# Mutating an antibody Fv against an EthD domain-containing protein

The target was an EthD domain-containing protein from Elsinoe australis.

Target (residues written without a prefix): MSDGKFSIQVLYPASAAPTFNMDYYINVHVKKATDAFKDAGILSCIVSQLDPSSGYCVSTMMIFESKEAVEKNMSGPVAEELRNDVPNFSSEEPISLAGGVVSML

Starting Fv (heavy chain H: and light chain L:, each numbered sequentially): VH: QVQLVQSGAEVKKPGASVKVSCKASGFTSELSFLHWVRQAPGQRLEWMGWIEEILDITIYDAKFQGRVTITRDTSASTAYMELSSLRSEDTAVYYCARTRSMFFNLHVWGQGTLVTVSS VL: DIVMTQSPDSLAVSLGERATINCKSSQSLGKDNKKKAPLAWYQQKPGQPPKLLIYWASKRASGVPDRFSGSGSGTDFTLTISSLQAEDVAVYYCKQNYQYSTFGGGTKVEIK

This is the structural model for those sequences.
Amino acid sequence: MSDGKFSIQVLYPASAAPTFNMDYYINVHVKKATDAFKDAGILSCIVSQLDPSSGYCVSTMMIFESKEAVEKNMSGPVAEELRNDVPNFSSEEPISLAGGVVSML
Amino acid sequence: QVQLVQSGAEVKKPGASVKVSCKASGFTSELSFLHWVRQAPGQRLEWMGWIEEILDITIYDAKFQGRVTITRDTSASTAYMELSSLRSEDTAVYYCARTRSMFFNLHVWGQGTLVTVSS
Amino acid sequence: DIVMTQSPDSLAVSLGERATINCKSSQSLGKDNKKKAPLAWYQQKPGQPPKLLIYWASKRASGVPDRFSGSGSGTDFTLTISSLQAEDVAVYYCKQNYQYSTFGGGTKVEIK
Repeated sequence: MSDGKFSIQVLYPASAAPTFNMDYYINVHVKKATDAFKDAGILSCIVSQLDPSSGYCVSTMMIFESKEAVEKNMSGPVAEELRNDVPNFSSEEPISLAGGVVSML
Repeated sequence: QVQLVQSGAEVKKPGASVKVSCKASGFTSELSFLHWVRQAPGQRLEWMGWIEEILDITIYDAKFQGRVTITRDTSASTAYMELSSLRSEDTAVYYCARTRSMFFNLHVWGQGTLVTVSS
Repeated sequence: DIVMTQSPDSLAVSLGERATINCKSSQSLGKDNKKKAPLAWYQQKPGQPPKLLIYWASKRASGVPDRFSGSGSGTDFTLTISSLQAEDVAVYYCKQNYQYSTFGGGTKVEIK
């Protein structure tokens, strides 16, 4: 059984690249998310700028201490606020991938 | 390309329950919210609630809290909406619809399931 | 709960003419809203499920013709069909996504 850590990866499609506001994303959106989640089980948050030829332009990888920590954070007022903030920095809706962490080296 | 295929029409008596299924066909590997929306004849669309398919998190609109249960079977790629204590005003077409990630924009819709509640 | 009110209830428009549908929310859709509000528009033809046309107040969904446009902010939103086609006969619903979801009452568009 995994030790219970859980990952969420948010990917913004390459079509968002021309107007993606990275400064707002990092300093407002991601900061709001990590501030809200710091006492709710977030362990790390890594934002990567990708080559759009991959099909995506921005990746945000979050590791949570447990799946339960993710579940608690998905339905509250902060989650609604974060959902509604996306048009402030992206022209496109992202996708999200989720999974249990099986190894960290 | 994900398609949503719902179970067939149902006829129920007042006081019964109905369970409508919604099967995703095609490949899906993303988080998405599966929403349930109903529409009584000649009436507006009503949002009922959602489930996140991987995390199994549910949220219900207050109007339906206590009567609606949304569940899923990940092995069958199927979600269910069960509405209990049916009344004649619950006669409606019930839709499932899917978003991307954590958003409420309903990009993909099932074909609808007519539930008729009559004495 | 956020109440969404559409006007008019029905609208008859000649082919090729502009149709304008209004949607008003009972409260502002967002704090300090500098960008597109969480407001969507859906088209529903008889016997069919709704189809997403517009989200974030003004962004067209994939495959939606240019004649459909959305605008507005705060509490007041508009769907415009710049040149009505026969296939645009439908009921149109606005939907807020600020706090869960609420649909408007719908606006039926017909050919005059």

All structures and effects below were computed, and none was confirmed by experiment.

## 1. CDR-H3 and CDR-L1

H:S101T, H:F103V, H:N105G and L:K35R gave a predicted loss against the starting parent. H:Phe103 had packed against the target's Arg83, Val86, Glu93 and Pro94, whereas valine only grazed Arg83, probably for lack of reach. H:Gly105 gave up a hydrogen bond to Glu93. L:Arg35 lay against Asn88, as the lysine had.

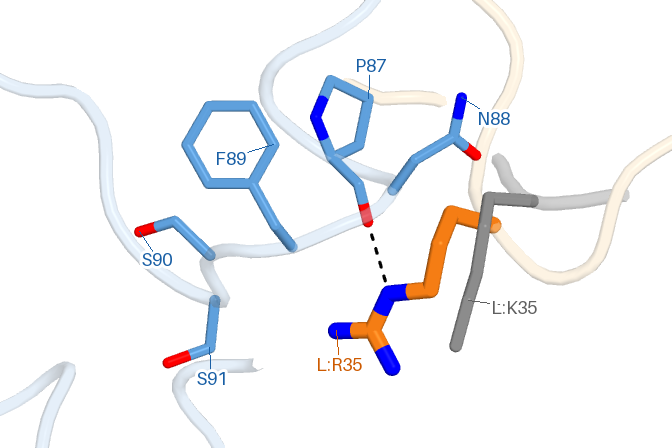
L:K35R near Pro87 and Asn88, with the old side chain gray, the new one orange and target residues blue. Each close-up shows one of several predicted models, with close polar atoms joined by dashes; the text counts only contacts that most of the models share.

## 2. CDR-H3 and CDR-L3

Together, H:S101N, H:M102F, H:F103P and L:Y98N were predicted to be deleterious. Proline at H:103 left most of the phenylalanine's contacts unfilled. H:Phe102 lost the methionine's packing on Met74 and backbone hydrogen bond to Arg83, while H:Asn101 traded Ile95 and Ser96 for Glu93.

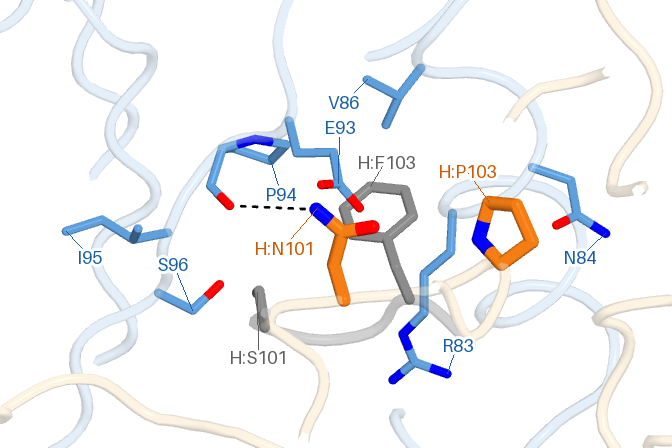
H:F103P and H:S101N beside Arg83, Val86 and Glu93 to Ser96.

## 3. CDR-H2 and CDR-L3

A predicted loss followed H:I54V, H:L55R, H:I59Y and L:Y98D. H:Leu55 had rested on Phe6, Lys67, Val70 and Met74. Arginine kept the helix contacts but left Phe6, and its charge may have suited this largely hydrophobic patch poorly. H:Val54 no longer packed on Ala98, nor H:Tyr59 on Ser75.

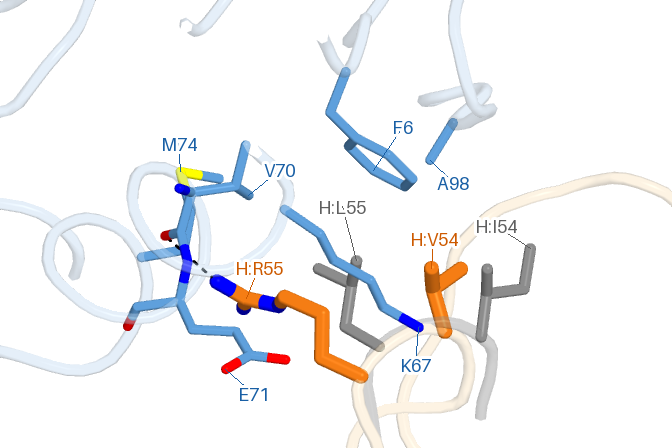
H:L55R and H:I54V near Phe6, Lys67, Val70, Met74 and Ala98.

## 4. CDR-H3, CDR-L2 and CDR-L3

H:M102T, L:W56N, L:K59S and L:Y100K produced a large predicted loss. L:Trp56 had covered Val86, Pro87 and Ser91 to Glu93, and L:Lys59 had formed a salt bridge with Glu92 and a hydrogen bond to the Ser91 backbone. Neither smaller replacement held a steady contact. H:Thr102 also let go of Met74.

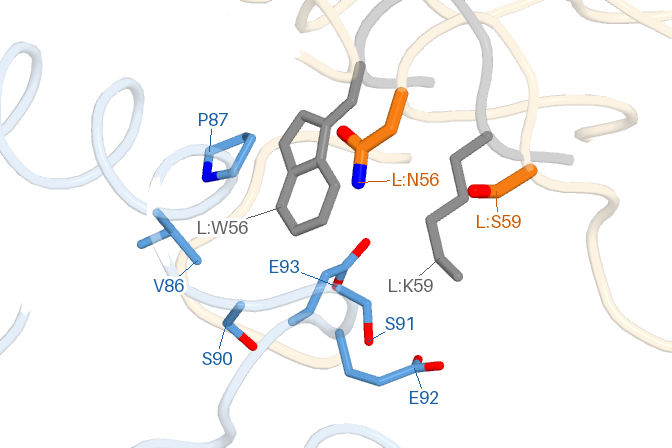
L:W56N and L:K59S facing Val86, Pro87 and Ser90 to Glu93.

## 5. CDR-H2, CDR-H3 and CDR-L2

The candidate with H:I57H, H:R100Y and L:K59H was predicted to be deleterious. H:His57 exchanged the isoleucine's packing on Glu71 and Met74 for a hydrogen bond to Ser75. L:His59, shorter than lysine and usually uncharged, lost the Glu92 salt bridge. H:Tyr100 made no lasting contact, though the arginine had made little.

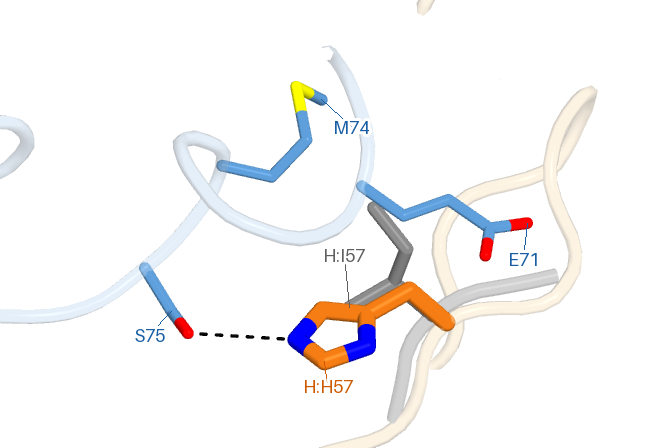
H:I57H beside Glu71, Met74 and Ser75.

## 6. CDR-H3 and CDR-L3

H:R100K, H:F103M and L:Q99R brought a predicted gain, and this candidate became the parent. L:Arg99 formed a salt bridge with Glu80, which glutamine had only brushed. H:Met103 kept Arg83, Val86 and Glu93, suggesting that a long, flexible hydrophobe could stand in for the ring. H:Lys100 hardly engaged the target. The new charge pair was a plausible cause, but it was not tested alone.

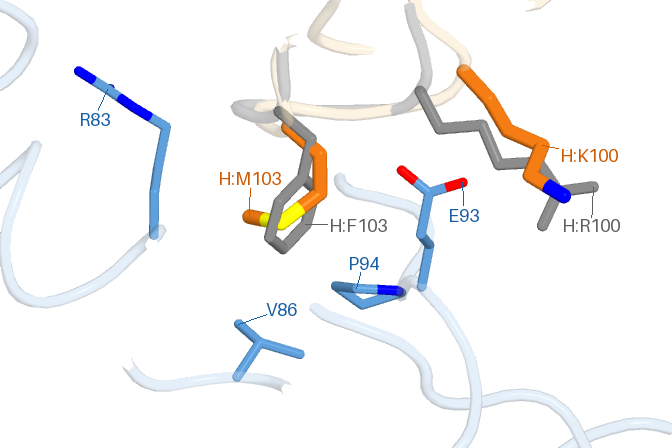
H:F103M and H:R100K near Arg83, Val86, Glu93 and Pro94.

## 7. All three heavy-chain CDRs

Combining H:E30A, H:L55R, H:F104Y and H:H107K led to a predicted loss. H:Ala30 dropped the glutamate's packing on Ile95 and Leu97, and H:Arg55 again left Phe6, this time along with Glu71 and Met74. H:Tyr104 stayed on Arg83. H:Lys107 turned a hydrogen bond to Glu93 into a salt bridge, apparently too little to compensate.

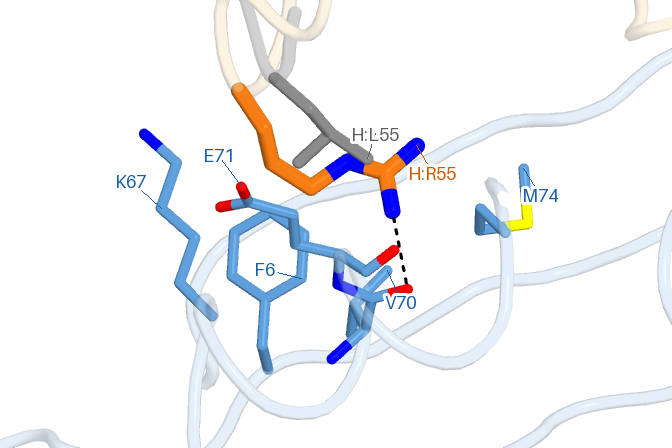
H:L55R beside Phe6, Lys67, Val70, Glu71 and Met74.

## 8. CDR-H2, CDR-H3 and CDR-L3

H:L55Y, H:N105D and L:Y98D were predicted to be strongly deleterious. H:Asp105 put a negative charge beside Glu93, where asparagine had made a hydrogen bond. L:Asp98 did likewise beside Glu80 and lost the backbone bond to Asn84. H:Tyr55 retained most of the leucine's contacts, so repulsion seemed the likelier explanation.

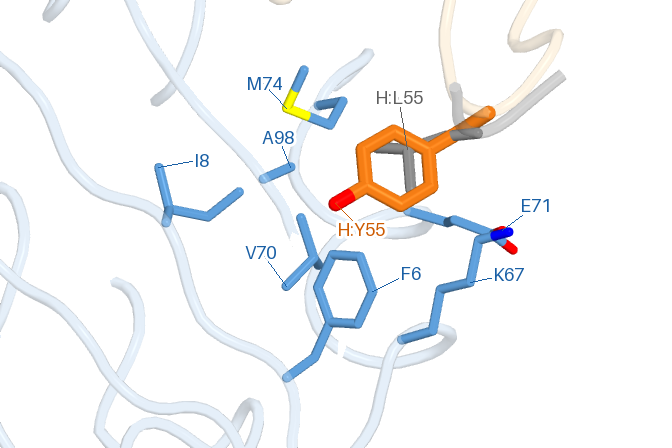
H:L55Y among Phe6, Lys67, Val70, Glu71 and Met74.

## 9. CDR-H3, CDR-L2 and CDR-L3

With H:F104Q, L:W56H and L:R99Y, the predicted loss was large. Of the tryptophan's broad footprint, L:His56 retained only Pro87. L:Tyr99 could not maintain the Glu80 salt bridge, and H:Gln104 merely skimmed Arg83, where the phenyl ring had packed. Nearby, H:Asn105 lost its bond to Glu93.

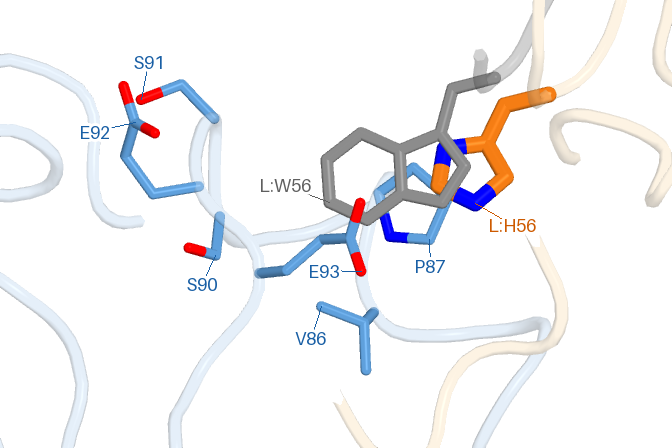
L:W56H opposite Val86, Pro87 and Ser90 to Glu93.

## 10. CDR-H1, CDR-H3 and CDR-L3

H:S29P, H:H107R, L:Y98F and L:Y100G were predicted to be beneficial and were carried forward in a new parent. H:Arg107 replaced the histidine's hydrogen bond to Glu93 with a salt bridge. Where L:Tyr100 had made little contact, glycine bonded through its backbone to Glu80 and Arg83, perhaps because the loop could settle closer. L:Phe98 kept the backbone bond to Asn84, and H:Pro29 remained peripheral. Credit could not be assigned to any one mutation.

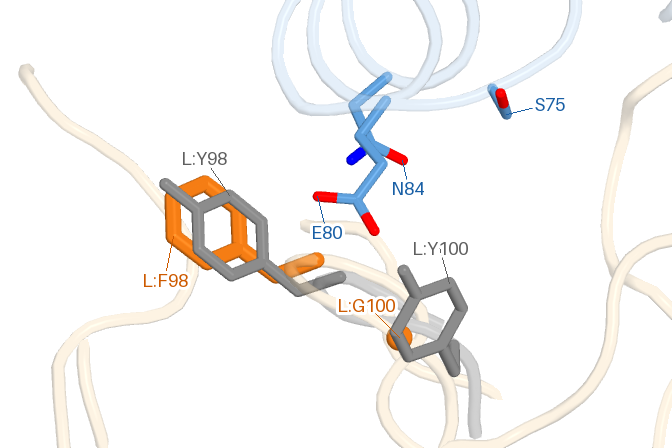
L:Y98F and L:Y100G near Ser75, Glu80 and Asn84.

## 11. CDR-H3, CDR-L2 and CDR-L3

A large predicted loss came with H:N105D, L:K59L and L:F98I. Aspartate once more sat close to the like-charged Glu93, and L:Leu59 could offer neither the Glu92 salt bridge nor the Ser91 hydrogen bond. L:Ile98 preserved the bond to Asn84, which pointed toward the charge changes.

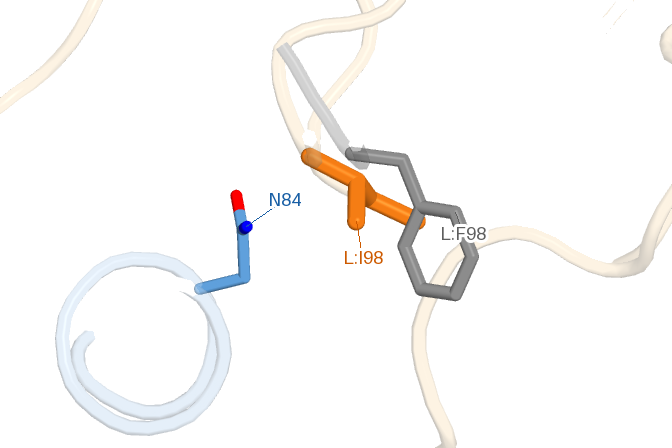
L:F98I beside Asn84.

## 12. CDR-H3 and CDR-L3

H:K100S, H:S101N, H:F104R and L:R99H were predicted to be neutral, so the parent was kept. H:Ser100 left Glu93 for a backbone bond with Ser96, while H:Asn101 gave up Ser96 and bonded to Glu93 and the Pro94 backbone. L:His99 hydrogen-bonded to Glu80, which the arginine only grazed in this parent. These additions may have offset the like charge that H:Arg104 brought to Arg83.

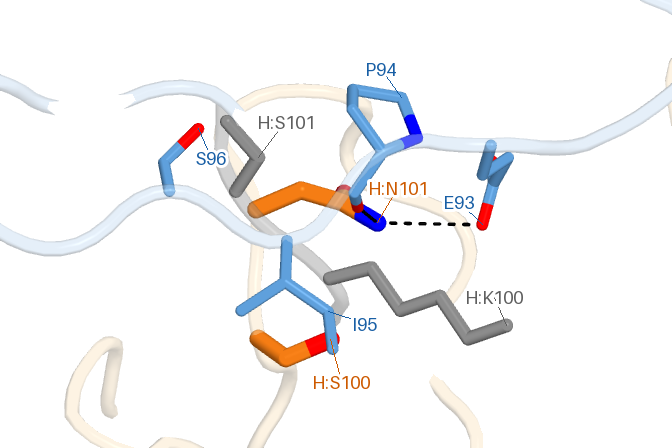
H:S101N and H:K100S along Glu93 to Ser96.

## 13. CDR-H1, CDR-H2, CDR-L2 and CDR-L3

The mutations H:E30N, H:E52D, L:W56Y and L:R99S were predicted to be strongly deleterious. Even tyrosine at L:56 packed only on Pro87, suggesting that the site needed the full indole ring. The shorter H:Asp52 lost Met74, and H:Asn30 loosened from Ile95. Contact at L:99 stayed marginal.

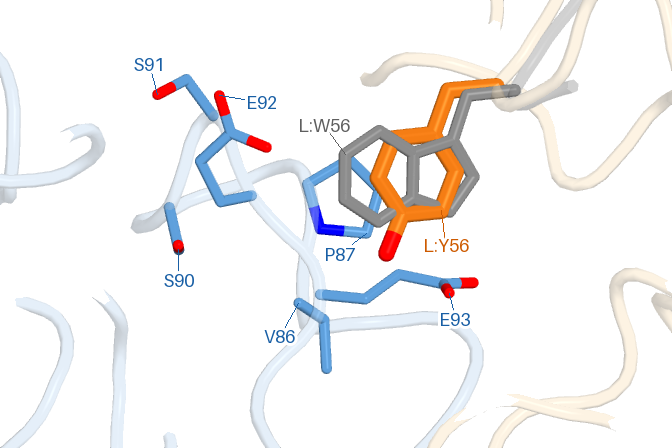
L:W56Y facing Val86, Pro87 and Ser90 to Glu93.

## 14. All three heavy-chain CDRs

H:P29V, H:I54P, H:I59R and H:F104L amounted to a predicted loss. H:Arg59 swapped packing on Ser75 for a salt bridge with Glu80, and H:Leu104 stayed on Arg83. However, H:Pro54 lost Ala98, and both H:Phe33 and H:Trp50 came away from Met74. The lost packing may have outweighed the new charge pair.

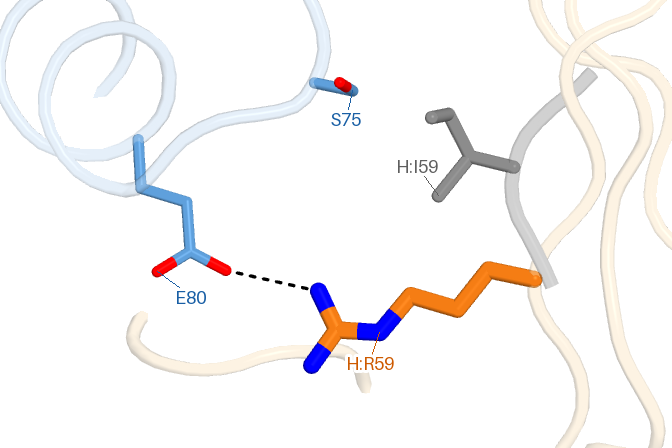
H:I59R near Ser75 and Glu80.

## 15. CDR-H2, CDR-L2 and the light-chain framework

H:I57H, L:Y55K and L:W56K resulted in a large predicted loss. Although the lysines faced an acidic loop, neither formed a salt bridge. L:Lys55 lost the tyrosine's packing on Glu93, and L:Lys56 barely reached Ser91 and Glu93, so charge seemed a poor substitute for aromatic surface. H:His57 bonded to Ser75 but left Val70.

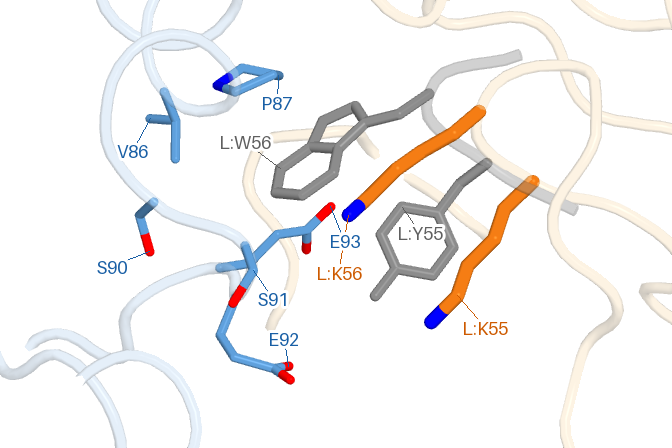
L:W56K and L:Y55K opposite Val86, Pro87 and Ser90 to Glu93.

## What the predictions favored

Candidate 10 was the best design, with a confidently modelled interface and a large predicted gain over the start. It carried H:S29P, H:R100K, H:F103M, H:H107R, L:Y98F, L:Q99R and L:Y100G.

Its sequence: VH: QVQLVQSGAEVKKPGASVKVSCKASGFTPELSFLHWVRQAPGQRLEWMGWIEEILDITIYDAKFQGRVTITRDTSASTAYMELSSLRSEDTAVYYCARTKSMMFNLRVWGQGTLVTVSS VL: DIVMTQSPDSLAVSLGERATINCKSSQSLGKDNKKKAPLAWYQQKPGQPPKLLIYWASKRASGVPDRFSGSGSGTDFTLTISSLQAEDVAVYYCKQNFRGSTFGGGTKVEIK

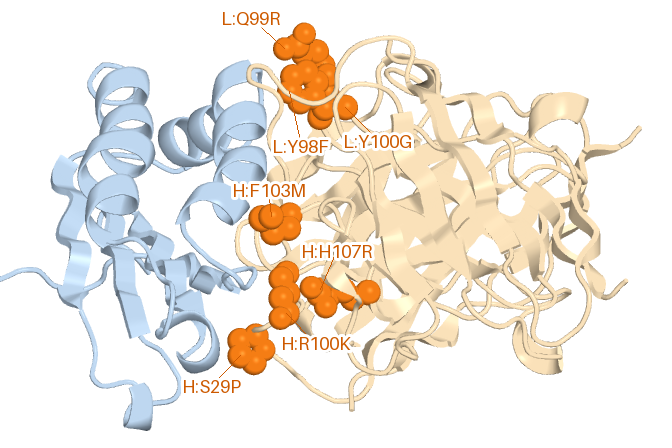
The final complex, with the target pale blue, the binder pale orange and side chains differing from the start as orange spheres.

Mutations always came in groups, so preferences at single positions were inferred. The predictions most clearly favored tryptophan at L:56, spanning Val86, Pro87 and Ser91 to Glu93, since every replacement accompanied a large predicted loss. They also favored a long hydrophobe such as methionine at H:103, and aliphatic residues at H:54, H:55 and H:57 over Phe6, Val70, Met74 and Ala98.

The target's glutamates were best met by positive or neutral polar partners: L:Lys59 for Glu92, H:Arg107 and H:Asn105 for Glu93, and the backbone of L:Gly100 for Glu80. The changes to avoid were aspartate near Glu93 or Glu80, short side chains at H:103, and new charges bought at the expense of packing.